# Fitting a nanobody to a DUF397 domain-containing protein

This site on a bacterial DUF397 domain-containing protein mixes exposed nonpolar side chains with charged ones. A binder has to cover the greasy patches while compensating any polar group that it pulls out of water.

Target sequence: MPLDWTRVMDRYDGGVRIPTVAGGKTLEITGVDDTGVHIRNSLWRDVLAREHLEKAAGLIESDRMSRHAGLFVEEYRALVADVRATSAAHVLKDLGYLE

Starting nanobody: EVKLVESGGGLVQPGGSLRLSCAASGSISSLQGIGWYRQTPGKQRDLVADISSSGSTKYGDSVKGRFTISRDNTKNTVYLQMNSLKPEDTAVYYCYGFDEDLDDYWGQGTQVTVSS

The predicted pose of the binder on its target:
């Protein structure tokens, strides 16, 4: 089941702070567009590419990646992209793909 | 809270070598992974090298075979040995770690300039 990008854009429109996977900190989302989810930290701004988030969500829904956060970084780097894996985990948990 | 401090950056000629160090204020064994990203102005960060708590390493494609990441748990330090440096390696190099909660920790960065 593919990630519904309209849902993603509605969720993150205008920016939002979401909890991290463990819930003790937050990730700042500055916005969203057709190319990805835009995030910021104290040093720079990043984009989590739509293509990468869609691929990861698809792999989770088809049971080819684990729903457990503890395996996420290793699997994401192997199967999706070798950058921004922790931020991708926070977003995918917020969207309901990680436990 | 883990704090990461980089050192060892500088100016070096093409073909030269440089060794970066990253000292951690907390135990580096508490991190699931620790390593290095680099950034040129106006571009997003690229993975340079990463070493996991189990000792597994991962390298960015552009540095494979030239760079070696290692760690010394007794000194609580991670090293990046950079050989055969090219002008394309010019960047700010950031020490980066993440813990079991997937929270990120970044150093302030150290400049590496490869120029003839």
């Amino acid at each position: 089941m593919p990630l519904d990008w309209t849902r993603v854009m509605d969720r993150y429109d205008g920016g939002v702070r979401i909890p991290t996977v463990a819930g003790g900190k937050t990730l700042e989302i500055t916005g969203v567009d057709d190319t990805g989810v835009h995030i910021r930290n104290s040093l720079w701004r990043d984009v989590l590419a739509r293509e990468h988030l869609e691929k990861a969500a698809g792999l989770i829904e088809s049971d080819r990646m684990s729903r457990h956060a503890g395996l996420f970084v290793e699997e994401y780097r192997a199967l999706v992209a070798d950058v921004r894996a922790t931020s991708a985990a926070h977003v995918l948990k917020d969207l309901g793909y990680l436990e | 809270e883990v704090k990461l401090v980089e050192s060892g950056g500088g100016l070096v000629q093409p073909g030269g070598s440089l060794r970066l160090s990253c000292a951690a204020s907390g135990s580096i064994s508490s991190l699931q992974g620790i390593g290095w990203y680099r950034q040129t102005p106006g571009k997003q960060r690229d993975l340079v090298a990463d070493i996991s708590s189990s000792g597994s390493t991962k390298y960015g494609d552009s540095v494979k075979g030239r760079f070696t990441i290692s760690r010394d748990n007794t000194k609580n330090t991670v090293y990046l040995q950079m050989n055969s440096l090219k002008p394309e390696d010019t960047a700010v190099y950031y020490c980066y770690g993440f813990d079991e909660d997937l929270d990120d920790y970044w150093g302030q960065g150290t400049q590496v300039t490869v120029s003839s």

Every structure here, and every judgment of whether a swap strengthens or weakens binding, is computed rather than measured. Numbering runs sequentially along each chain, without an antibody scheme, and residues belong to the binder unless labelled as the target's. Each design builds on the best so far, called the working design.

## The CDR3 loop and its CDR2 neighbors

The first design is Asp50Gly + Leu102Ile. Asp50 in CDR2 forms a salt bridge with target Arg77. Leu102 in CDR3 rests against target Ala69, Val73 and Thr86, and its backbone hydrogen-bonds to target His90. Once these swaps are introduced, predicted binding becomes much weaker, and no reliable pose emerges. Glycine removes a side chain and isoleucine moves a branch nearer the backbone; either could be responsible.

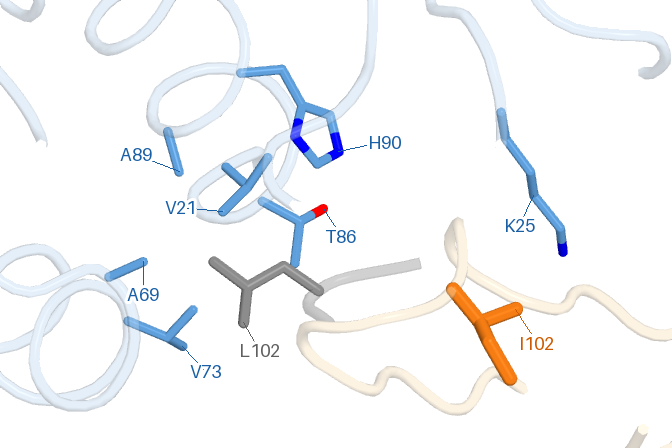
Leu102Ile overlaid on the earlier pose near target Val73, Thr86 and His90, with the old side chain gray, the new one orange and target residues blue. Here and below, any dashes link polar atoms that lie close in one sampled model; the text goes by what most predictions agree on, which may be fewer bonds.

Tyr96Val + Tyr105Glu replaces two CDR3 aromatics: Tyr96 grazes target Arg77 and Thr86, and Tyr105 grazes target Lys25. The variant is predicted to lose much of its affinity, and its placement is uncertain. Such light contacts explain little, so perhaps one ring or both support the loop's shape.

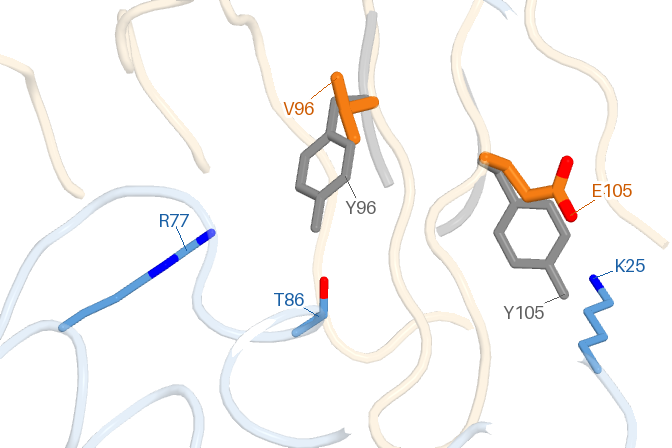
Tyr96Val + Tyr105Glu overlaid on the earlier pose, with target Lys25, Arg77 and Thr86.

Leu102Asp + Asp104Glu changes two partners of target Thr86, the leucine that lies against it and the aspartate that hydrogen-bonds to it. The modelled interface is far worse than the working design's, with no dependable pose. Burying a carboxylate among nonpolar groups is probably costly, though the longer acid at 104 may contribute.

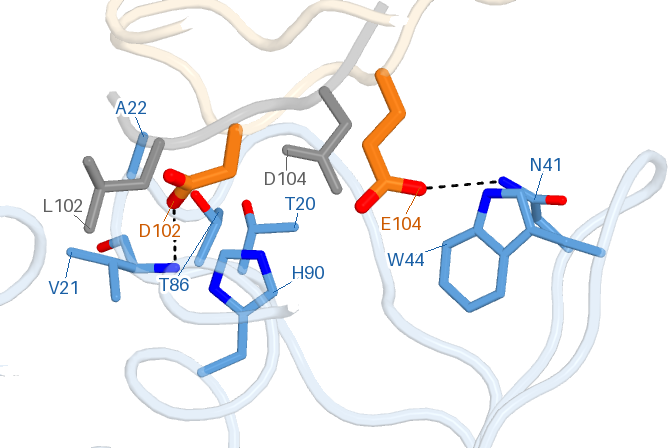
Leu102Asp + Asp104Glu near target Val21, Trp44, Thr86 and His90.

Leu102His alone alters the residue covering target Ala69, Val73 and Thr86. With it, the nanobody becomes a weaker binder in the prediction. The new contacts are unresolved, but a flat, polar imidazole plausibly suits this largely nonpolar patch less well than leucine.

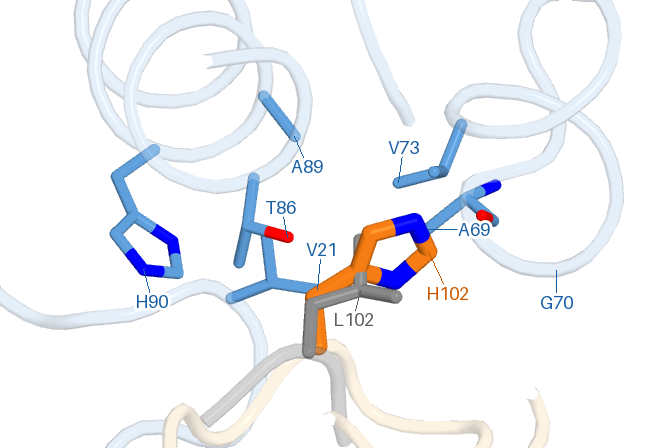
Leu102His among target Ala69, Val73, Thr86 and His90.

Lys58Arg + Asp101Ile changes a CDR2 lysine touching target Asp82 and a CDR3 aspartate touching target Ala22. This variant is expected to lose affinity. Without a trustworthy pose, the effects of the broader guanidinium and the branched isoleucine cannot be separated.

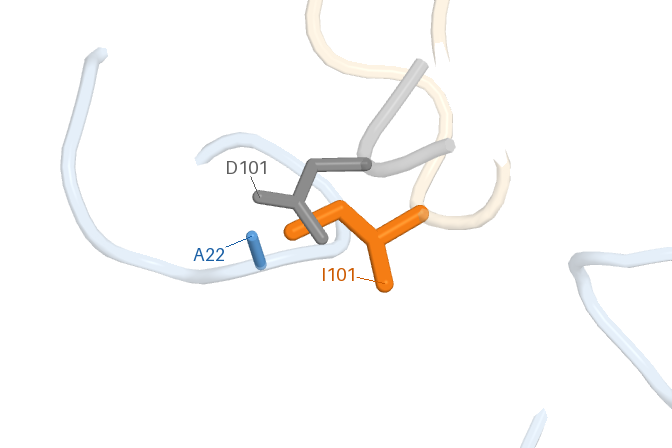
Asp101Ile beside target Ala22.

Asp50Leu + Asp104Gly replaces the acids that pair with target Arg77 and Thr86, respectively. The computed interface is much poorer, and the binder has no settled position. Glycine cannot make the side-chain hydrogen bond and may loosen CDR3, although leucine's share is unknown.

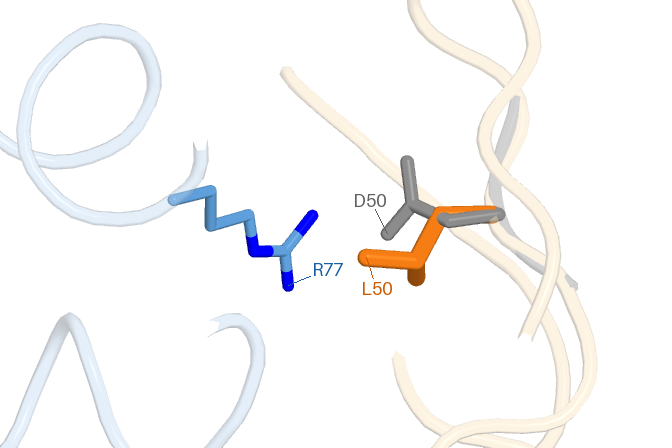
Asp50Leu overlaid on the earlier pose beside target Arg77.

Asp50Asn + Asp104Thr puts neutral polar groups at those same contacts with target Arg77 and Thr86. Once both are in place, predicted binding falls sharply, again without a reliable pose. Threonine may be unable to match aspartate's reach or its strength as a hydrogen-bond acceptor.

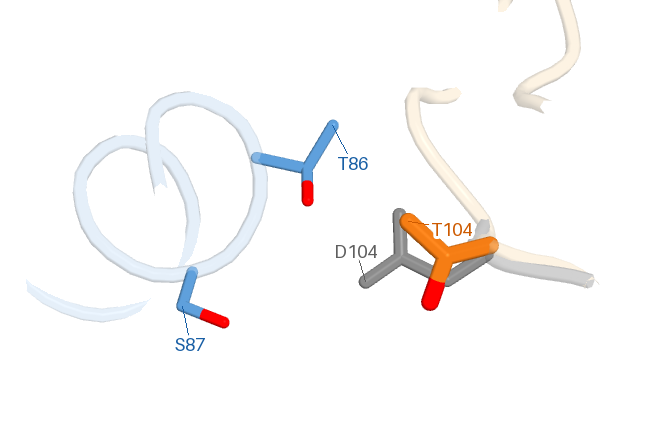
Asp104Thr overlaid on the earlier pose near target Thr86 and Ser87.

Asp50Asn + Asp101Gly, still made on the starting sequence, changes the partners of target Arg77 and Ala22. The variant is predicted to gain affinity and becomes the working design. Asn50 hydrogen-bonds to target Arg77, while Gly101 makes a backbone-to-backbone hydrogen bond with target Ala22. Glycine's flexibility may allow that approach, though neither swap is tested alone. The salt bridge is evidently dispensable here, which casts suspicion on Asp104Thr in the previous design.

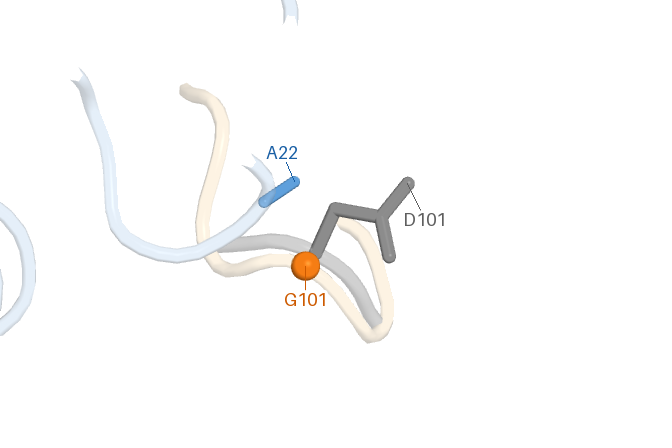
Asp101Gly beside target Ala22.

## Around target Arg77 and Asp82

Next comes Lys58Tyr + Asp104Glu. Lys58 now lies against target Arg77, and Asp104 both touches and hydrogen-bonds to target Thr86. The predicted interface is far worse than the working design's. Glu104 keeps both kinds of contact, and Tyr58 meets target Asp82 with a hydrogen bond. However, framework Tyr37 loses its bond to the backbone of target Asp82, and Leu47 loses contact with that residue too. The new interaction may come at the expense of better ones.

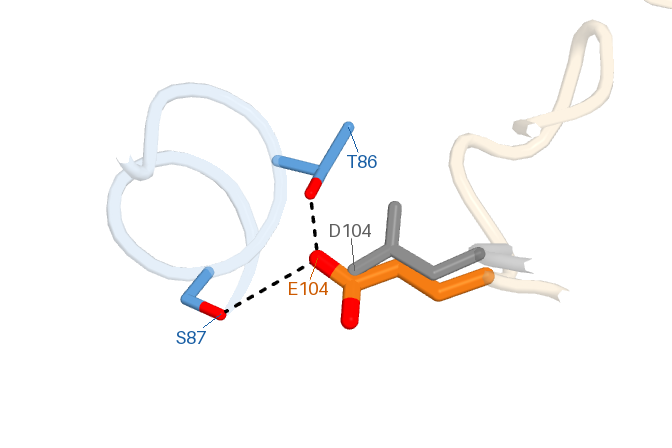
Asp104Glu near target Thr86 and Ser87.

Lys58His changes only the lysine resting on target Arg77. Once it is introduced, modelled binding weakens. His58 touches and hydrogen-bonds to target Asp82, and Asn50 gains packing against target Arg77, but the Tyr37 bond disappears again. Both rings at 58 thus accompany the same loss, suggesting that engaging target Asp82 from here disturbs the framework's hold on it.

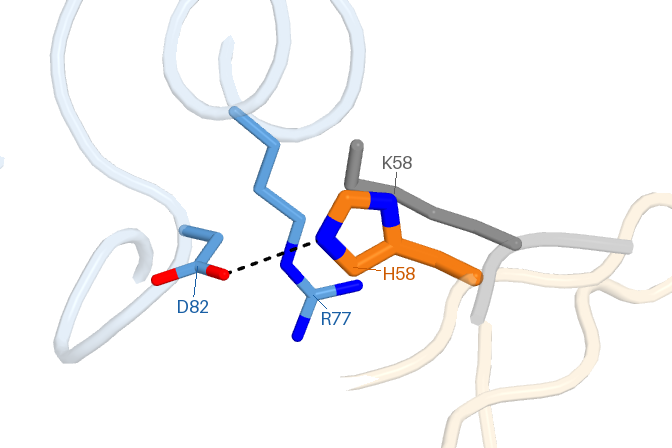
Lys58His with target Arg77 and Asp82.

Asn50Ile + Phe98Tyr changes the asparagine bonded to target Arg77 and the CDR3 ring lying on target Val73 and Thr86. The variant is expected to gain affinity, and both swaps are carried forward. Tyr98 preserves the ring's contacts and adds packing and a hydrogen bond to target Arg77, which Ile50 only brushes. The tyrosine hydroxyl seems to take over the polar role of position 50, although the gain belongs to the pair.

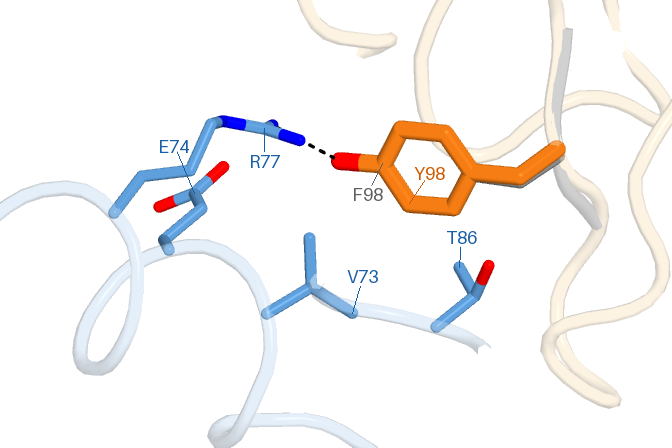
Phe98Tyr among target Val73, Glu74, Arg77 and Thr86.

Ser52Asp + Tyr105Leu alters two glancing contacts, with target Glu74 and Lys25 respectively. The computed interface is worse than the working design's. Asp52 puts a negative charge near target Glu74, and Leu105 has no steady contact with the target. Repulsion is a plausible cause, as is losing the tyrosine ring.

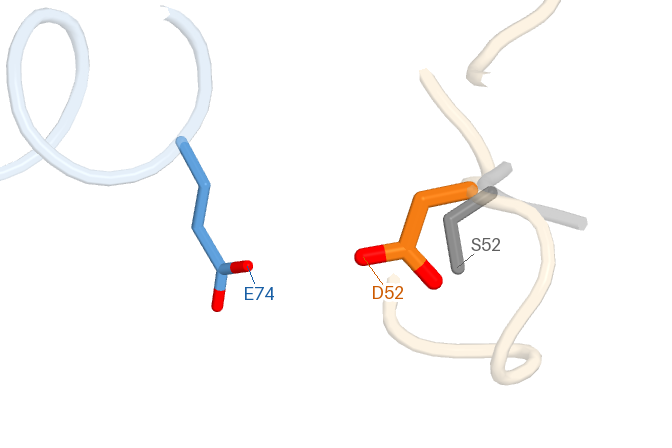
Ser52Asp beside target Glu74.

## CDR3 between the target's helices and loop

Tyr98Gln + Gly101Arg replaces the ring spanning target Val73, Arg77 and Thr86 and the glycine bonded to target Ala22. With these swaps, the nanobody is predicted to bind far more weakly and cannot be placed reliably. Glutamine lacks the ring's broad surface, and arginine may crowd the close approach of the backbones.

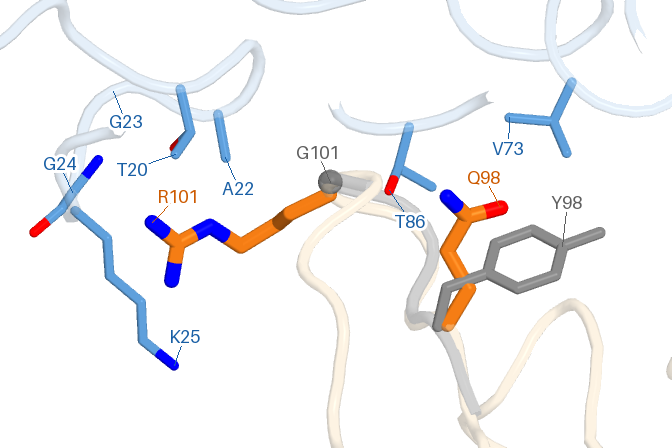
Tyr98Gln + Gly101Arg overlaid on the earlier pose near target Ala22, Lys25, Val73 and Thr86.

In Tyr96Leu + Leu102Lys, the old tyrosine skims target Thr86, while the old leucine nestles against target Val21, Val73 and Thr86. The variant is predicted to lose a great deal of affinity, and its pose is unresolved. A charge at 102 again seems ill suited to those valines, though removing Tyr96 could also matter.

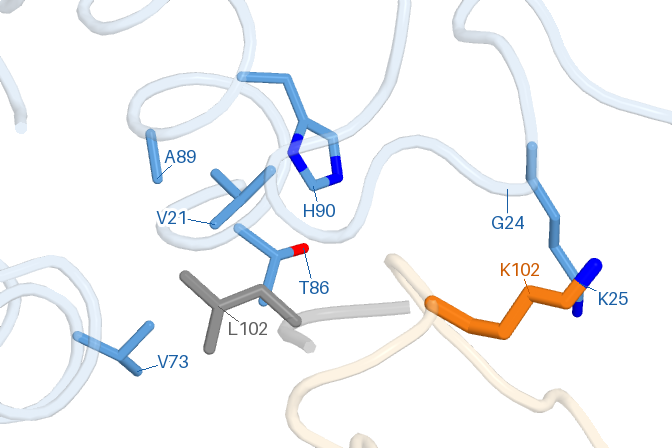
Leu102Lys overlaid on the earlier pose near target Val21, Val73, Thr86 and His90.

Ile50Gln + Tyr98Gln changes two neighbors of target Arg77, one in faint contact and the other packed against it and hydrogen-bonded. The modelled interface is much worse, with no dependable geometry. Both amides could in principle bond to arginine, so hydrogen-bonding ability alone probably cannot replace the ring.

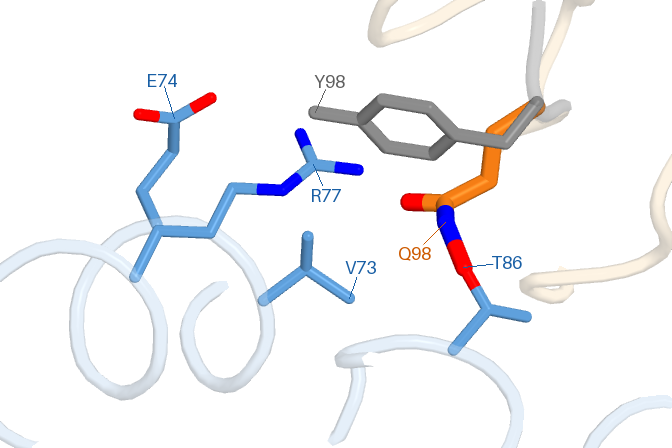
Tyr98Gln among target Val73, Glu74, Arg77 and Thr86.

Asp103Gln replaces an acid that hydrogen-bonds to target Thr20 and leans on target Lys25. Once it is introduced, the nanobody becomes a tighter binder by prediction, and this is the new working design. Gln103 stays against target Lys25 but gives up the hydrogen bond. These contacts do not explain the gain.

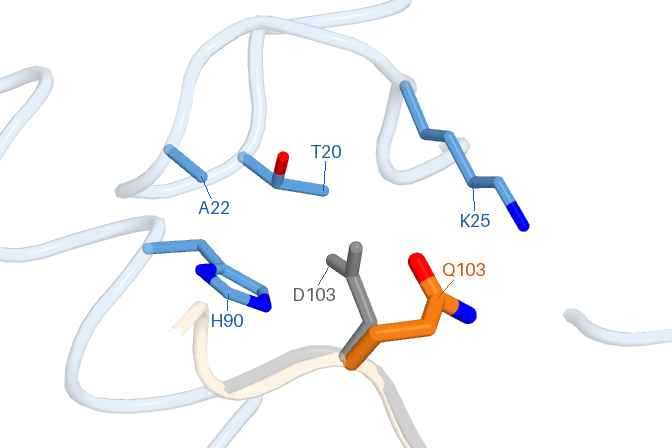
Asp103Gln near target Thr20, Ala22, Lys25 and His90.

Leu102Met changes the side chain seated on target Val21, Val73 and Thr86. The variant is expected to suffer a large loss of affinity. Yet Met102 keeps those contacts and the backbone bond to target His90, and adds packing against target Ala69 and His90. The contacts give no clear reason; perhaps methionine's flexible chain costs more to hold still, or fits less snugly.

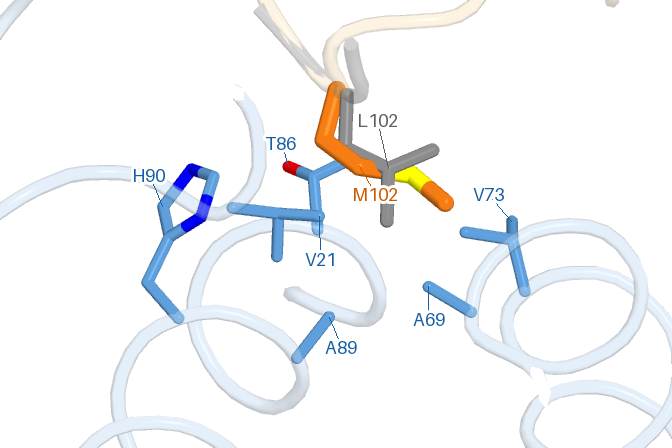
Leu102Met among target Val21, Ala69, Val73, Thr86 and His90.

Tyr98Ala puts a methyl group in place of the side chain that covers target Val73 and Thr86 and bonds to target Arg77. The predicted interface is far worse than the working design's, and no reliable pose remains. This single swap isolates position 98 and suggests that its ring is a major anchor.

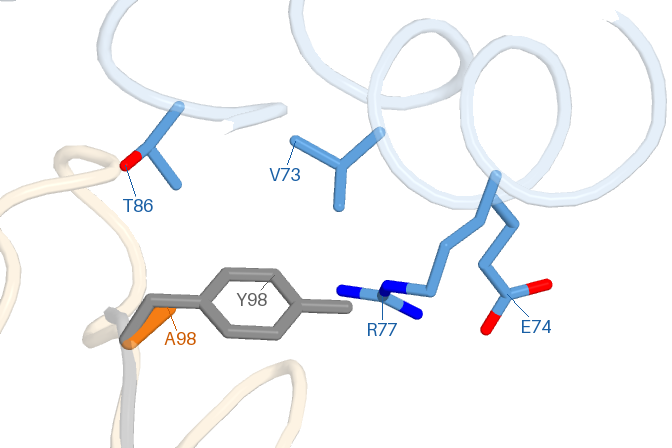
Tyr98Ala overlaid on the earlier pose near target Val73, Arg77 and Thr86.

## The whole interface

The best design carries Asp50Ile + Phe98Tyr + Asp101Gly + Asp103Gln. It is predicted to bind far better than the start, with a confidently modelled interface.

Final sequence: EVKLVESGGGLVQPGGSLRLSCAASGSISSLQGIGWYRQTPGKQRDLVAIISSSGSTKYGDSVKGRFTISRDNTKNTVYLQMNSLKPEDTAVYYCYGYDEGLQDYWGQGTQVTVSS

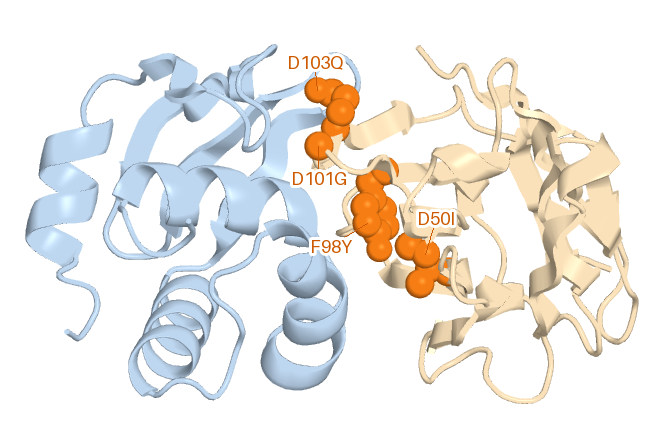
The final complex, with the target pale blue, the binder pale orange and side chains that differ from the start as orange spheres.

The predictions favor a CDR3 built around three side chains. Position 98 suits an aromatic ring on target Val73 and Thr86, with tyrosine also bonding to target Arg77. Position 102 prefers leucine, even over methionine. Position 104 appears to suit aspartate, bonded to target Thr86, although it is never changed alone. Nearby, the predictions favor glutamine at 103 and, on the evidence of a paired swap, glycine at 101.

Around this core, Ile50 and Lys58 lie against target Arg77, with no salt bridge needed from position 50. The unchanged framework supplies Tyr37 against target Asp82 and Val83, Leu47 against target Asp82, Tyr94 and Trp106 over target Leu43 and Trp44, and Arg45 paired with target Asp46.

The predictions argue against removing the ring at 98, placing polar or charged groups at 102, or putting rings at 58. More tentatively, they disfavor an acid beside target Glu74 and the replacement of Tyr96 or Tyr105. They favor preserving the fit of the whole interface over adding contacts at any single residue.